User: A tryptophan sits on a helix beside a run of beta strand at this site on the bacterial alkaline-shock protein. What does such a surface ask of a minibinder?

The target, possibly one domain of the protein: MSEKKVNDLTQTNSLGLVNISEEVLETITNISTKEIEGVMGLYGHITDDIAGIFTKKNHTKGVHVQVIDEKAVIDLDIVVNFGVKIPEVAWQVQENVKNAIENMTQIKVETVNVNVASINFVK

The starting binder: MPRGRLSLSEEVLEALESPEELVEQLAEYAEKGRYISITLADPSGWFEEVERLIRERGLEIEVERAD

The predicted pose of the binder on its target:
């Protein structure tokens, strides 16, 4: 109540936060996917990381998000650790991604497709 | 819960012990009323065995050939 409109832009966001880009959705998806135990990361992203570079971006590799009729359709390529129950991990990814997007945005998630592209073998 | 496809690459299938192991893992999720559509690369004739086991157990799982 005491704050000016400038400070409320981050809260009310007349244009910025209401207009959620696919890039923002891809970032949320990347983070929520990596939160699942048994997921090494997104396919192609982890092998490209170098100490100085992985702090920038490239969160979207292995993630494709498309918004159709105000609903998101998400396609993921992931790498899982050896020995995990793959359907269980895939389901947890689907659930966590849906929850994260719907809790952080106004967008509903219709579909989360998970492609398990590779397995990480610990040597 | 969102509907979605689970796709398994040839590399991933080679790491699984058997078609029976895959179907056993899937059965746990089908019992919870979860819907899974699965795409398999089939380097060893796994597709027919997986499909047979799914049907035999009465699971509501769609299986598609990657090739």
């Amino acid at each position: 109540m005491s704050e000016k409109k400038v400070n409320d832009l981050t809260q009310t966001n007349s244009l910025g936060l209401v207009n959620i880009s696919e890039e923002v959705l891809e970032t949320i998806t990347n983070i929520s996917t990596k939160e699942i135990e048994g997921v090494m990361g997104l396919y192609g992203h982890i092998t490209d990381d170098i100490a100085g570079i992985f702090t920038k971006k490239n969160h979207t590799k292995g993630v494709h998000v498309q918004v159709i009729d105000e609903k998101a359709v998400i396609d993921l390529d992931i790498v899982v650790n050896f020995g995990v129950k793959i359907p269980e991990v895939a389901w947890q990814v689907q659930e966590n991604v849906k929850n994260a997007i719907e809790n952080m945005t106004q967008i509903k998630v219709e579909t989360v497709n998970v492609n398990v592209a590779s397995i990480n073998f610990v040597k | 819960m969102p509907r979605g496809r689970l796709s398994l690459s040839e590399e991933v299938l080679e790491a699984l012990e058997s078609p029976e192991e895959l179907v056993e893992q899937l059965a746990e999720y089908a019992e919870k009323g979860r819907y899974i559509s699965i795409t398999l690369a089939d380097p060893s004739g796994w597709f027919e065995e997986v499909e047979r086991l799914i049907r035999e157990r009465g699971l509501e799982i769609e299986v598609e050939r990657a090739d």

Model: Every structure here is a model, and every effect on binding is computed from it rather than measured. The binder has 67 residues, and all higher numbers below belong to the target. Its first strand pairs with target Val114 and Val116, its first helix meets Ser118 and Ile119, and its second helix covers Pro87, near that tryptophan, Trp91. Each round edits the incumbent, the best design so far.

User: What does p.Gly4Pro/p.Gln25Trp do?

Model: Binder Gly4 grazes the target strand around Val112, while Gln25 rests on Lys85 and Pro87 and hydrogen-bonds to the Ile86 backbone. The pair ranks lower. No reliable pose emerges; proline may distort the binder's strand, but the edits are not separated.

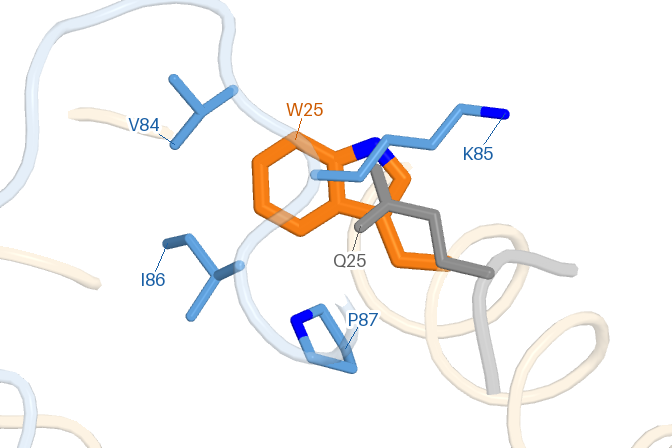
The p.Gln25Trp edit, old side chain gray and new orange, with target Lys85, Ile86 and Pro87 in blue. These views use one predicted model apiece and draw its polar contacts as dashes; a bond that most other predictions lack is treated as absent in the text.

User: And p.Pro2Phe/p.Tyr29Glu?

Model: Pro2 touches target Gln94 and Lys98; Tyr29 touches Pro87, Glu88 and Trp91. This is a predicted gain and becomes the incumbent. Phe2 adds Glu95 and Val112, while Glu29 leaves Trp91 and sits near the like-charged Glu88. The ring's wider reach may help, though neither edit can claim the credit.

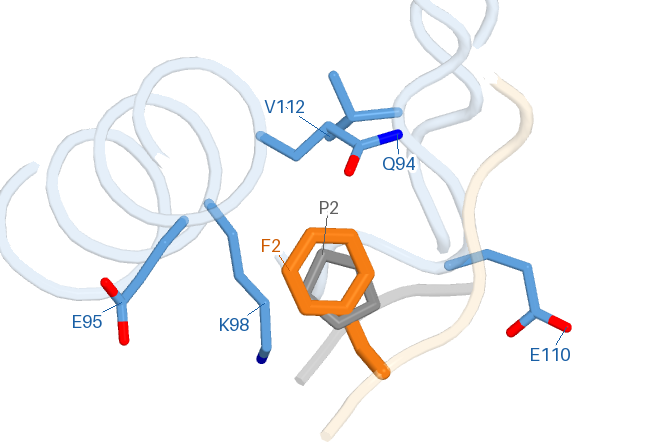
The p.Pro2Phe edit beside target Gln94, Glu95, Lys98 and Val112.

User: How about p.Arg3Gln/p.Arg34Leu?

Model: Arg3 skims target Glu110 through Val112, and Arg34 lies against Trp91. The variant is inferior by the score. Both replacements keep those contacts, and binder Leu6 adds Val114, so the contacts leave the loss unexplained.

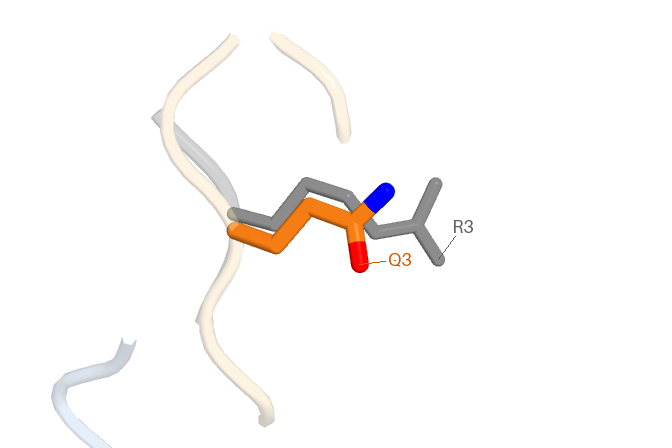
The p.Arg3Gln edit, with no target residue near enough to draw.

User: What comes of p.Ser9Ala/p.Glu29Leu?

Model: Ser9 hydrogen-bonds to the target backbone at Val116 and Ala117; Glu29 meets Pro87 and Glu88. The ranking is about level, so the incumbent stays. Ala9 keeps the backbone pairing but loses the hydroxyl's bonds, while Leu29 reaches Trp91 and removes the like charge. These effects may cancel.

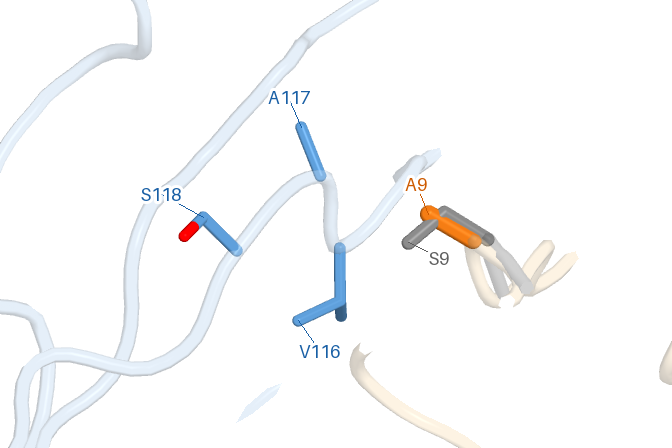
The p.Ser9Ala edit with target Val116, Ala117 and Ser118.

User: And p.Gln25Trp/p.Ala30Val?

Model: Gln25 still lies along target Lys85 to Pro87, and Ala30 has no lasting contact. The pair is predicted to boost binding, and both edits carry forward. Trp25 trades the hydrogen bond for packing against Lys85, Ile86 and Pro87. A broad ring plausibly suits that surface, although Val30, still away from the target, could contribute within the binder.

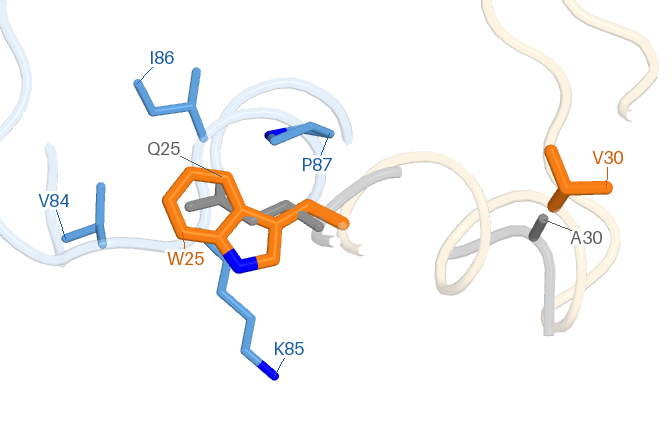
The p.Gln25Trp/p.Ala30Val edits with target Lys85, Ile86 and Pro87.

User: What about p.Glu29Tyr/p.Arg34Glu?

Model: Glu29 adjoins target Pro87 and Glu88, and Arg34 leans on Trp91. The predicted loss is large. There is no dependable pose to inspect, but glutamate may be a poor partner for an electron-rich tryptophan ring.

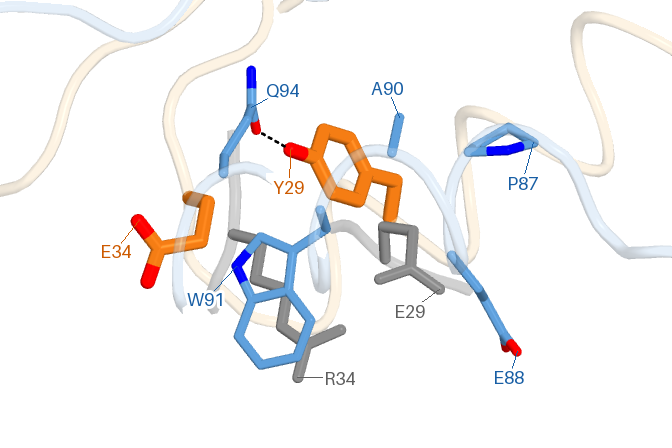
The p.Glu29Tyr/p.Arg34Glu edits near target Pro87, Glu88 and Trp91.

User: How does p.Arg3Thr/p.Ala15Met fare?

Model: Arg3 now pairs backbones with target Val112, and Ala15 touches Phe121. Predicted binding is essentially unchanged, and neither edit is kept. Thr3 bonds to the Glu110 backbone instead, and Met15 adds Ile119, apparently for no net benefit.

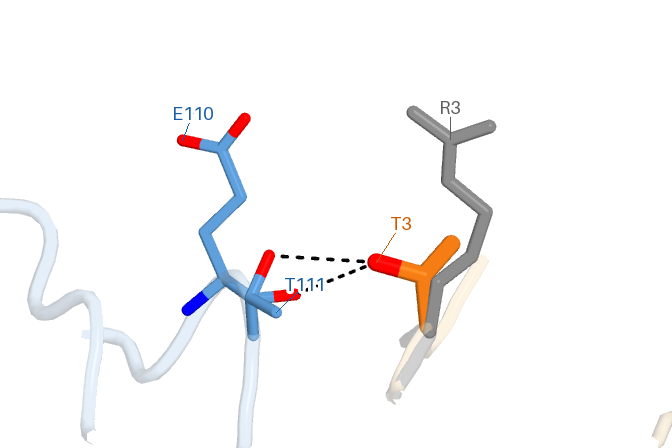
The p.Arg3Thr edit beside target Glu110 and Thr111.

User: And p.Phe2Met/p.Leu8Phe?

Model: Phe2 sits among target Trp91, Gln94, Lys98 and Val112; Leu8 rests on Val116. This round is predicted to diminish binding. Met2 exchanges Trp91 for Glu95, and Phe8 moves from Val116 to Ile86. Either lost hydrophobic contact could be responsible.

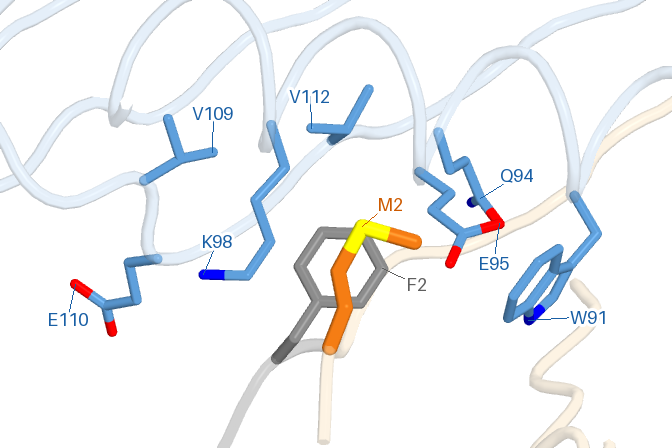
The p.Phe2Met edit among target Trp91, Gln94, Glu95 and Lys98.

User: What happens with p.Ala15Tyr/p.Trp25Val?

Model: Ala15 meets target Phe121, while Trp25 spans Lys85 to Pro87. The variant ranks far lower. Tyr15 gains Ile119, but Val25 reaches only Pro87. Valine is probably too short to cover this patch, though the bulky tyrosine may also cost something.

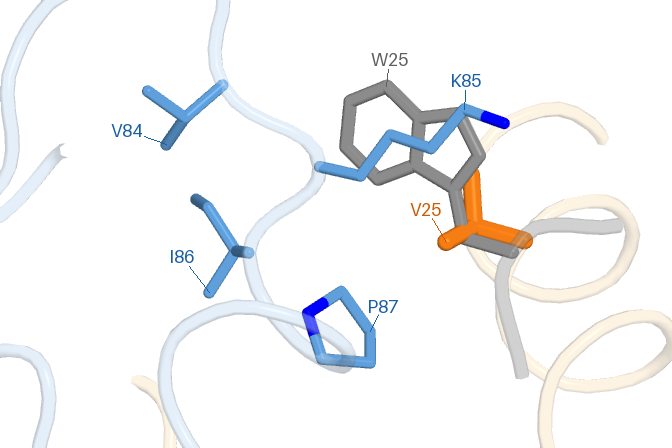
The p.Trp25Val edit with target Lys85, Ile86 and Pro87.

User: What does p.Met1Ser do?

Model: In the incumbent, Met1 has no persistent target contact. The edit is superior by the score and is kept. Ser1 has none either, but binder Phe2 gains Thr111, and the Arg5 backbone switches its hydrogen bond from Asn113 to Gln94 as that residue settles against Asn113. Any benefit seems indirect, through the neighbors.

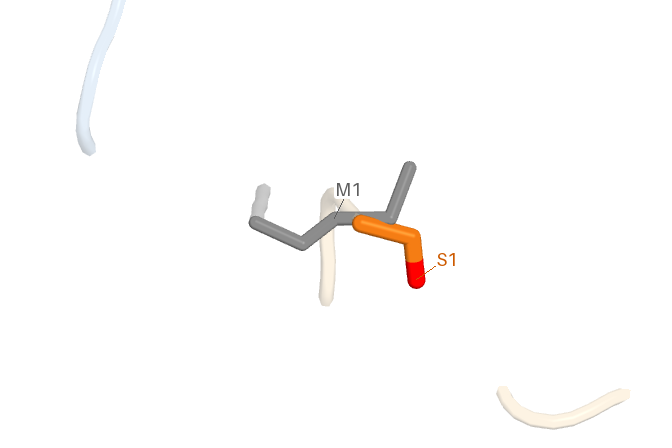
The p.Met1Ser edit, with no target residue within drawing range.

User: And p.Val12Ile/p.Leu26Tyr?

Model: Val12 nestles against target Val116, Ser118 and Ile119, and Leu26 against Pro87. The result is a large predicted loss, with no trustworthy pose. Both side chains grow, so crowding at either position is plausible.

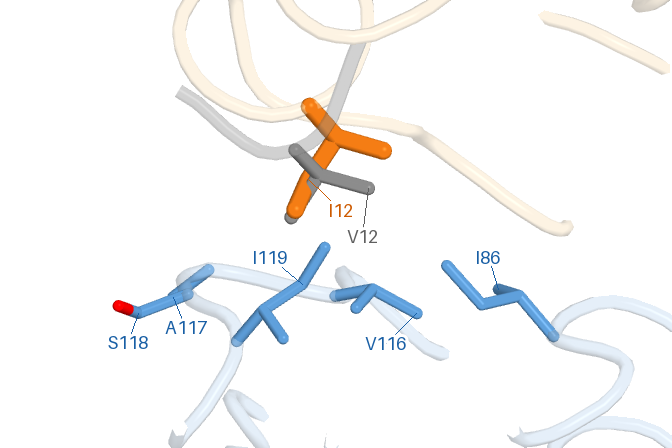
The p.Val12Ile edit near target Val116, Ser118 and Ile119.

User: How about p.Trp25Glu/p.Glu29Tyr?

Model: Trp25 covers target Lys85 and Pro87; Glu29 touches Pro87 and Glu88. The pair is far inferior by the score. Tyr29 reaches Trp91, but binder Phe2 loses it, and Glu25 holds only Pro87, forming no salt bridge with Lys85. Reduced packing is a likely cause, perhaps from both edits.

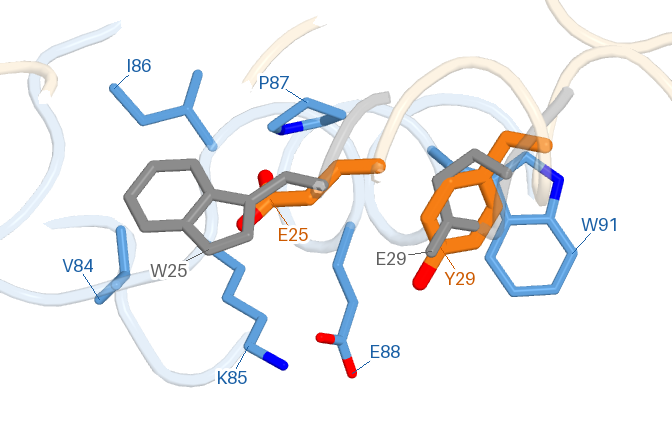
The p.Trp25Glu/p.Glu29Tyr edits with target Lys85, Pro87, Glu88 and Trp91.

User: What of p.Leu22Phe?

Model: Leu22 only brushes target Pro87. The edit ranks lower. Phe22 presses on the proline, but binder Ser7 and Leu8 lose their packing with Asn115 and Val116. Extra bulk on the helix may unsettle the strand.

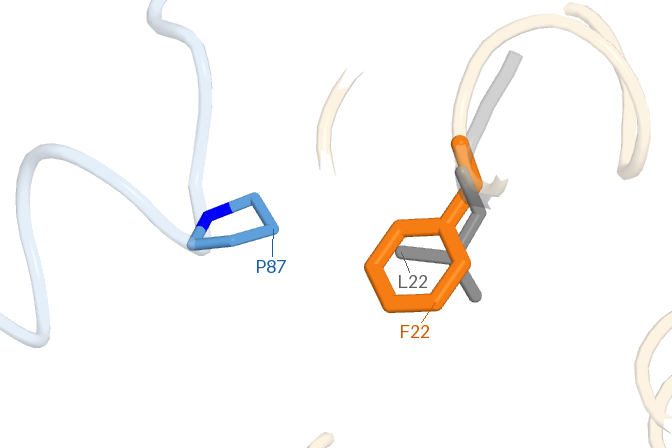
The p.Leu22Phe edit beside target Pro87.

User: And p.Glu11Gln/p.Leu22Ile?

Model: Glu11 hydrogen-bonds to target Ser118, and Leu22 is at the edge of Pro87. The pair is predicted to diminish binding sharply. Ile22 meets Pro87, but Gln11 leaves Ser118 and just grazes Ala117, while binder Phe2 loses Trp91. A carboxylate may suit the serine hydroxyl better, though Ile22 could share the blame.

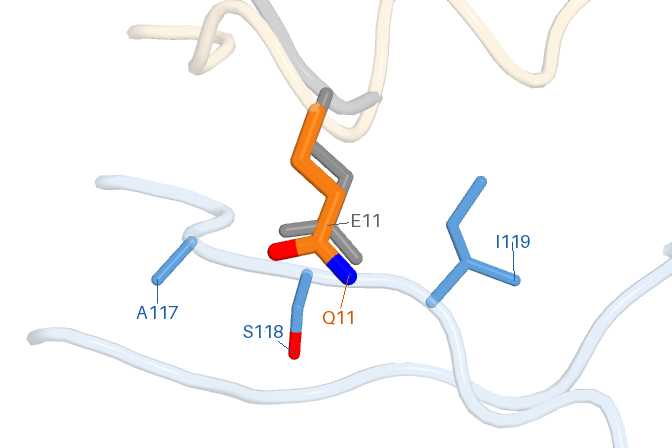
The p.Glu11Gln edit with target Ala117, Ser118 and Ile119.

User: How does p.Val12Glu fare?

Model: Val12 occupies the patch formed by target Val116, Ser118 and Ile119. The variant ranks far lower, and its placement is uncertain. Burying a charge against this largely nonpolar surface is probably costly.

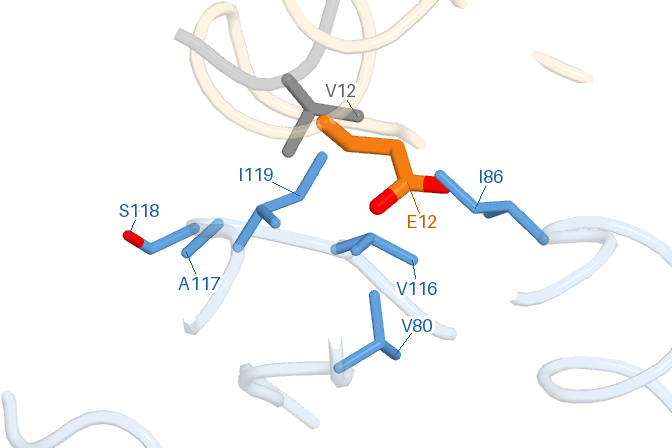
The p.Val12Glu edit laid onto the earlier design's pose, near target Val116, Ser118 and Ile119.

User: What about p.Leu26His/p.Glu28Asp?

Model: Leu26 contacts target Pro87, and Glu28 forms a salt bridge with Lys85. This is a large predicted loss, without a credible pose. Histidine is more polar than leucine and aspartate shorter than glutamate, so either interaction might suffer.

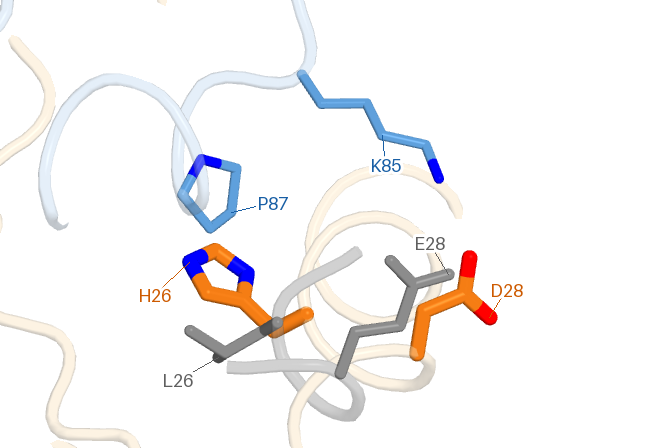
The p.Leu26His/p.Glu28Asp edits beside target Lys85 and Pro87.

User: And p.Trp25Gln/p.Arg34Ala?

Model: Trp25 lies over target Lys85 and Pro87, and Arg34 over Trp91. The variant is far inferior by the score. Gln25 recovers its Ile86 backbone bond and Ala34 still touches Trp91, but binder Tyr35 loses Pro87 and Ala15 loses Phe121. The regained bond apparently cannot offset thinner packing, whichever edit causes it.

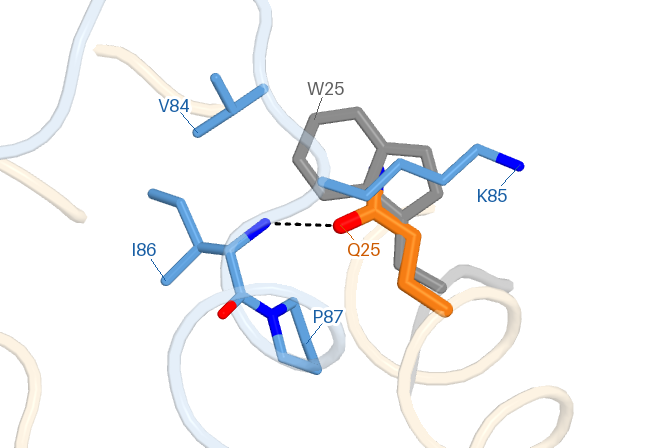
The p.Trp25Gln edit with target Lys85, Ile86 and Pro87.

User: What comes of p.Leu6Trp?

Model: Leu6 points from the binder's strand onto target Pro87. The edit is predicted to diminish binding greatly. Trp6 adds Ala90 and Val114, yet binder Arg5 and Ser7 lose packing with Asn113 and Asn115, and Tyr35 loses its bond to the Pro87 backbone. The large ring may act as a wedge.

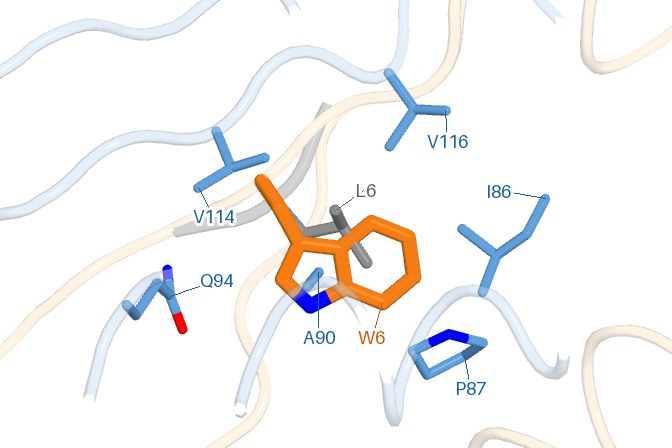
The p.Leu6Trp edit among target Pro87, Ala90 and Val114.

User: And p.Phe2Tyr?

Model: Phe2 contacts target Trp91, Gln94, Lys98, Thr111 and Val112. The variant ranks about the same, so the incumbent stands. Tyr2 gives up Trp91 and hydrogen-bonds to the Val112 backbone, seemingly an even trade.

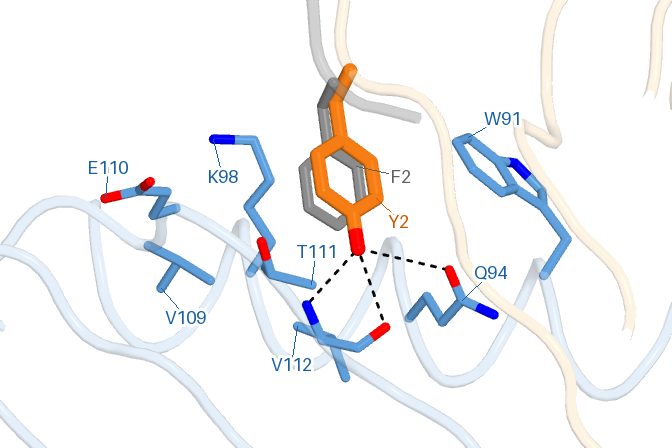
The p.Phe2Tyr edit near target Trp91, Gln94, Lys98 and Val112.

User: Which design is best overall?

Model: The one carrying p.Met1Ser/p.Pro2Phe/p.Gln25Trp/p.Tyr29Glu/p.Ala30Val ranks far higher than the start, and its interface is confidently predicted.

Its sequence: SFRGRLSLSEEVLEALESPEELVEWLAEEVEKGRYISITLADPSGWFEEVERLIRERGLEIEVERAD

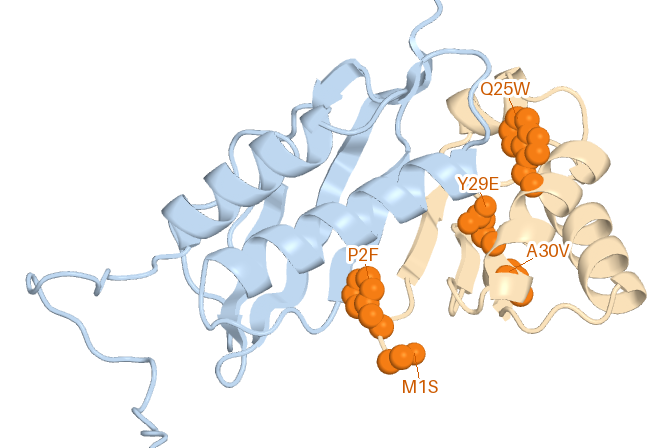
The whole final complex, target pale blue and binder pale orange, with side chains that differ from the start as orange spheres.

User: So what does this target want from a binder?

Model: The predictions favor a strand, binder Arg5 to Ser9, paired through its backbone with target Val114 and Val116. Beside it they favor an aromatic ring at position 2 against Gln94 and Lys98, a compact nonpolar Val12 against Val116 and Ile119, and Glu11 bonded to Ser118.

Around target Pro87, the preferred arrangement has a broad Trp25, leucines at 6 and 26, Glu28 reaching Lys85, and Arg34 and Tyr35 against Trp91. Much of this rests on paired edits, and Tyr35 is never varied, so individual roles remain inferences.

The predictions argue against a negative charge at 12, large rings at 6 or 22, and probably a smaller side chain at 25. An added contact seems worth little if it loosens the packing along the paired strands.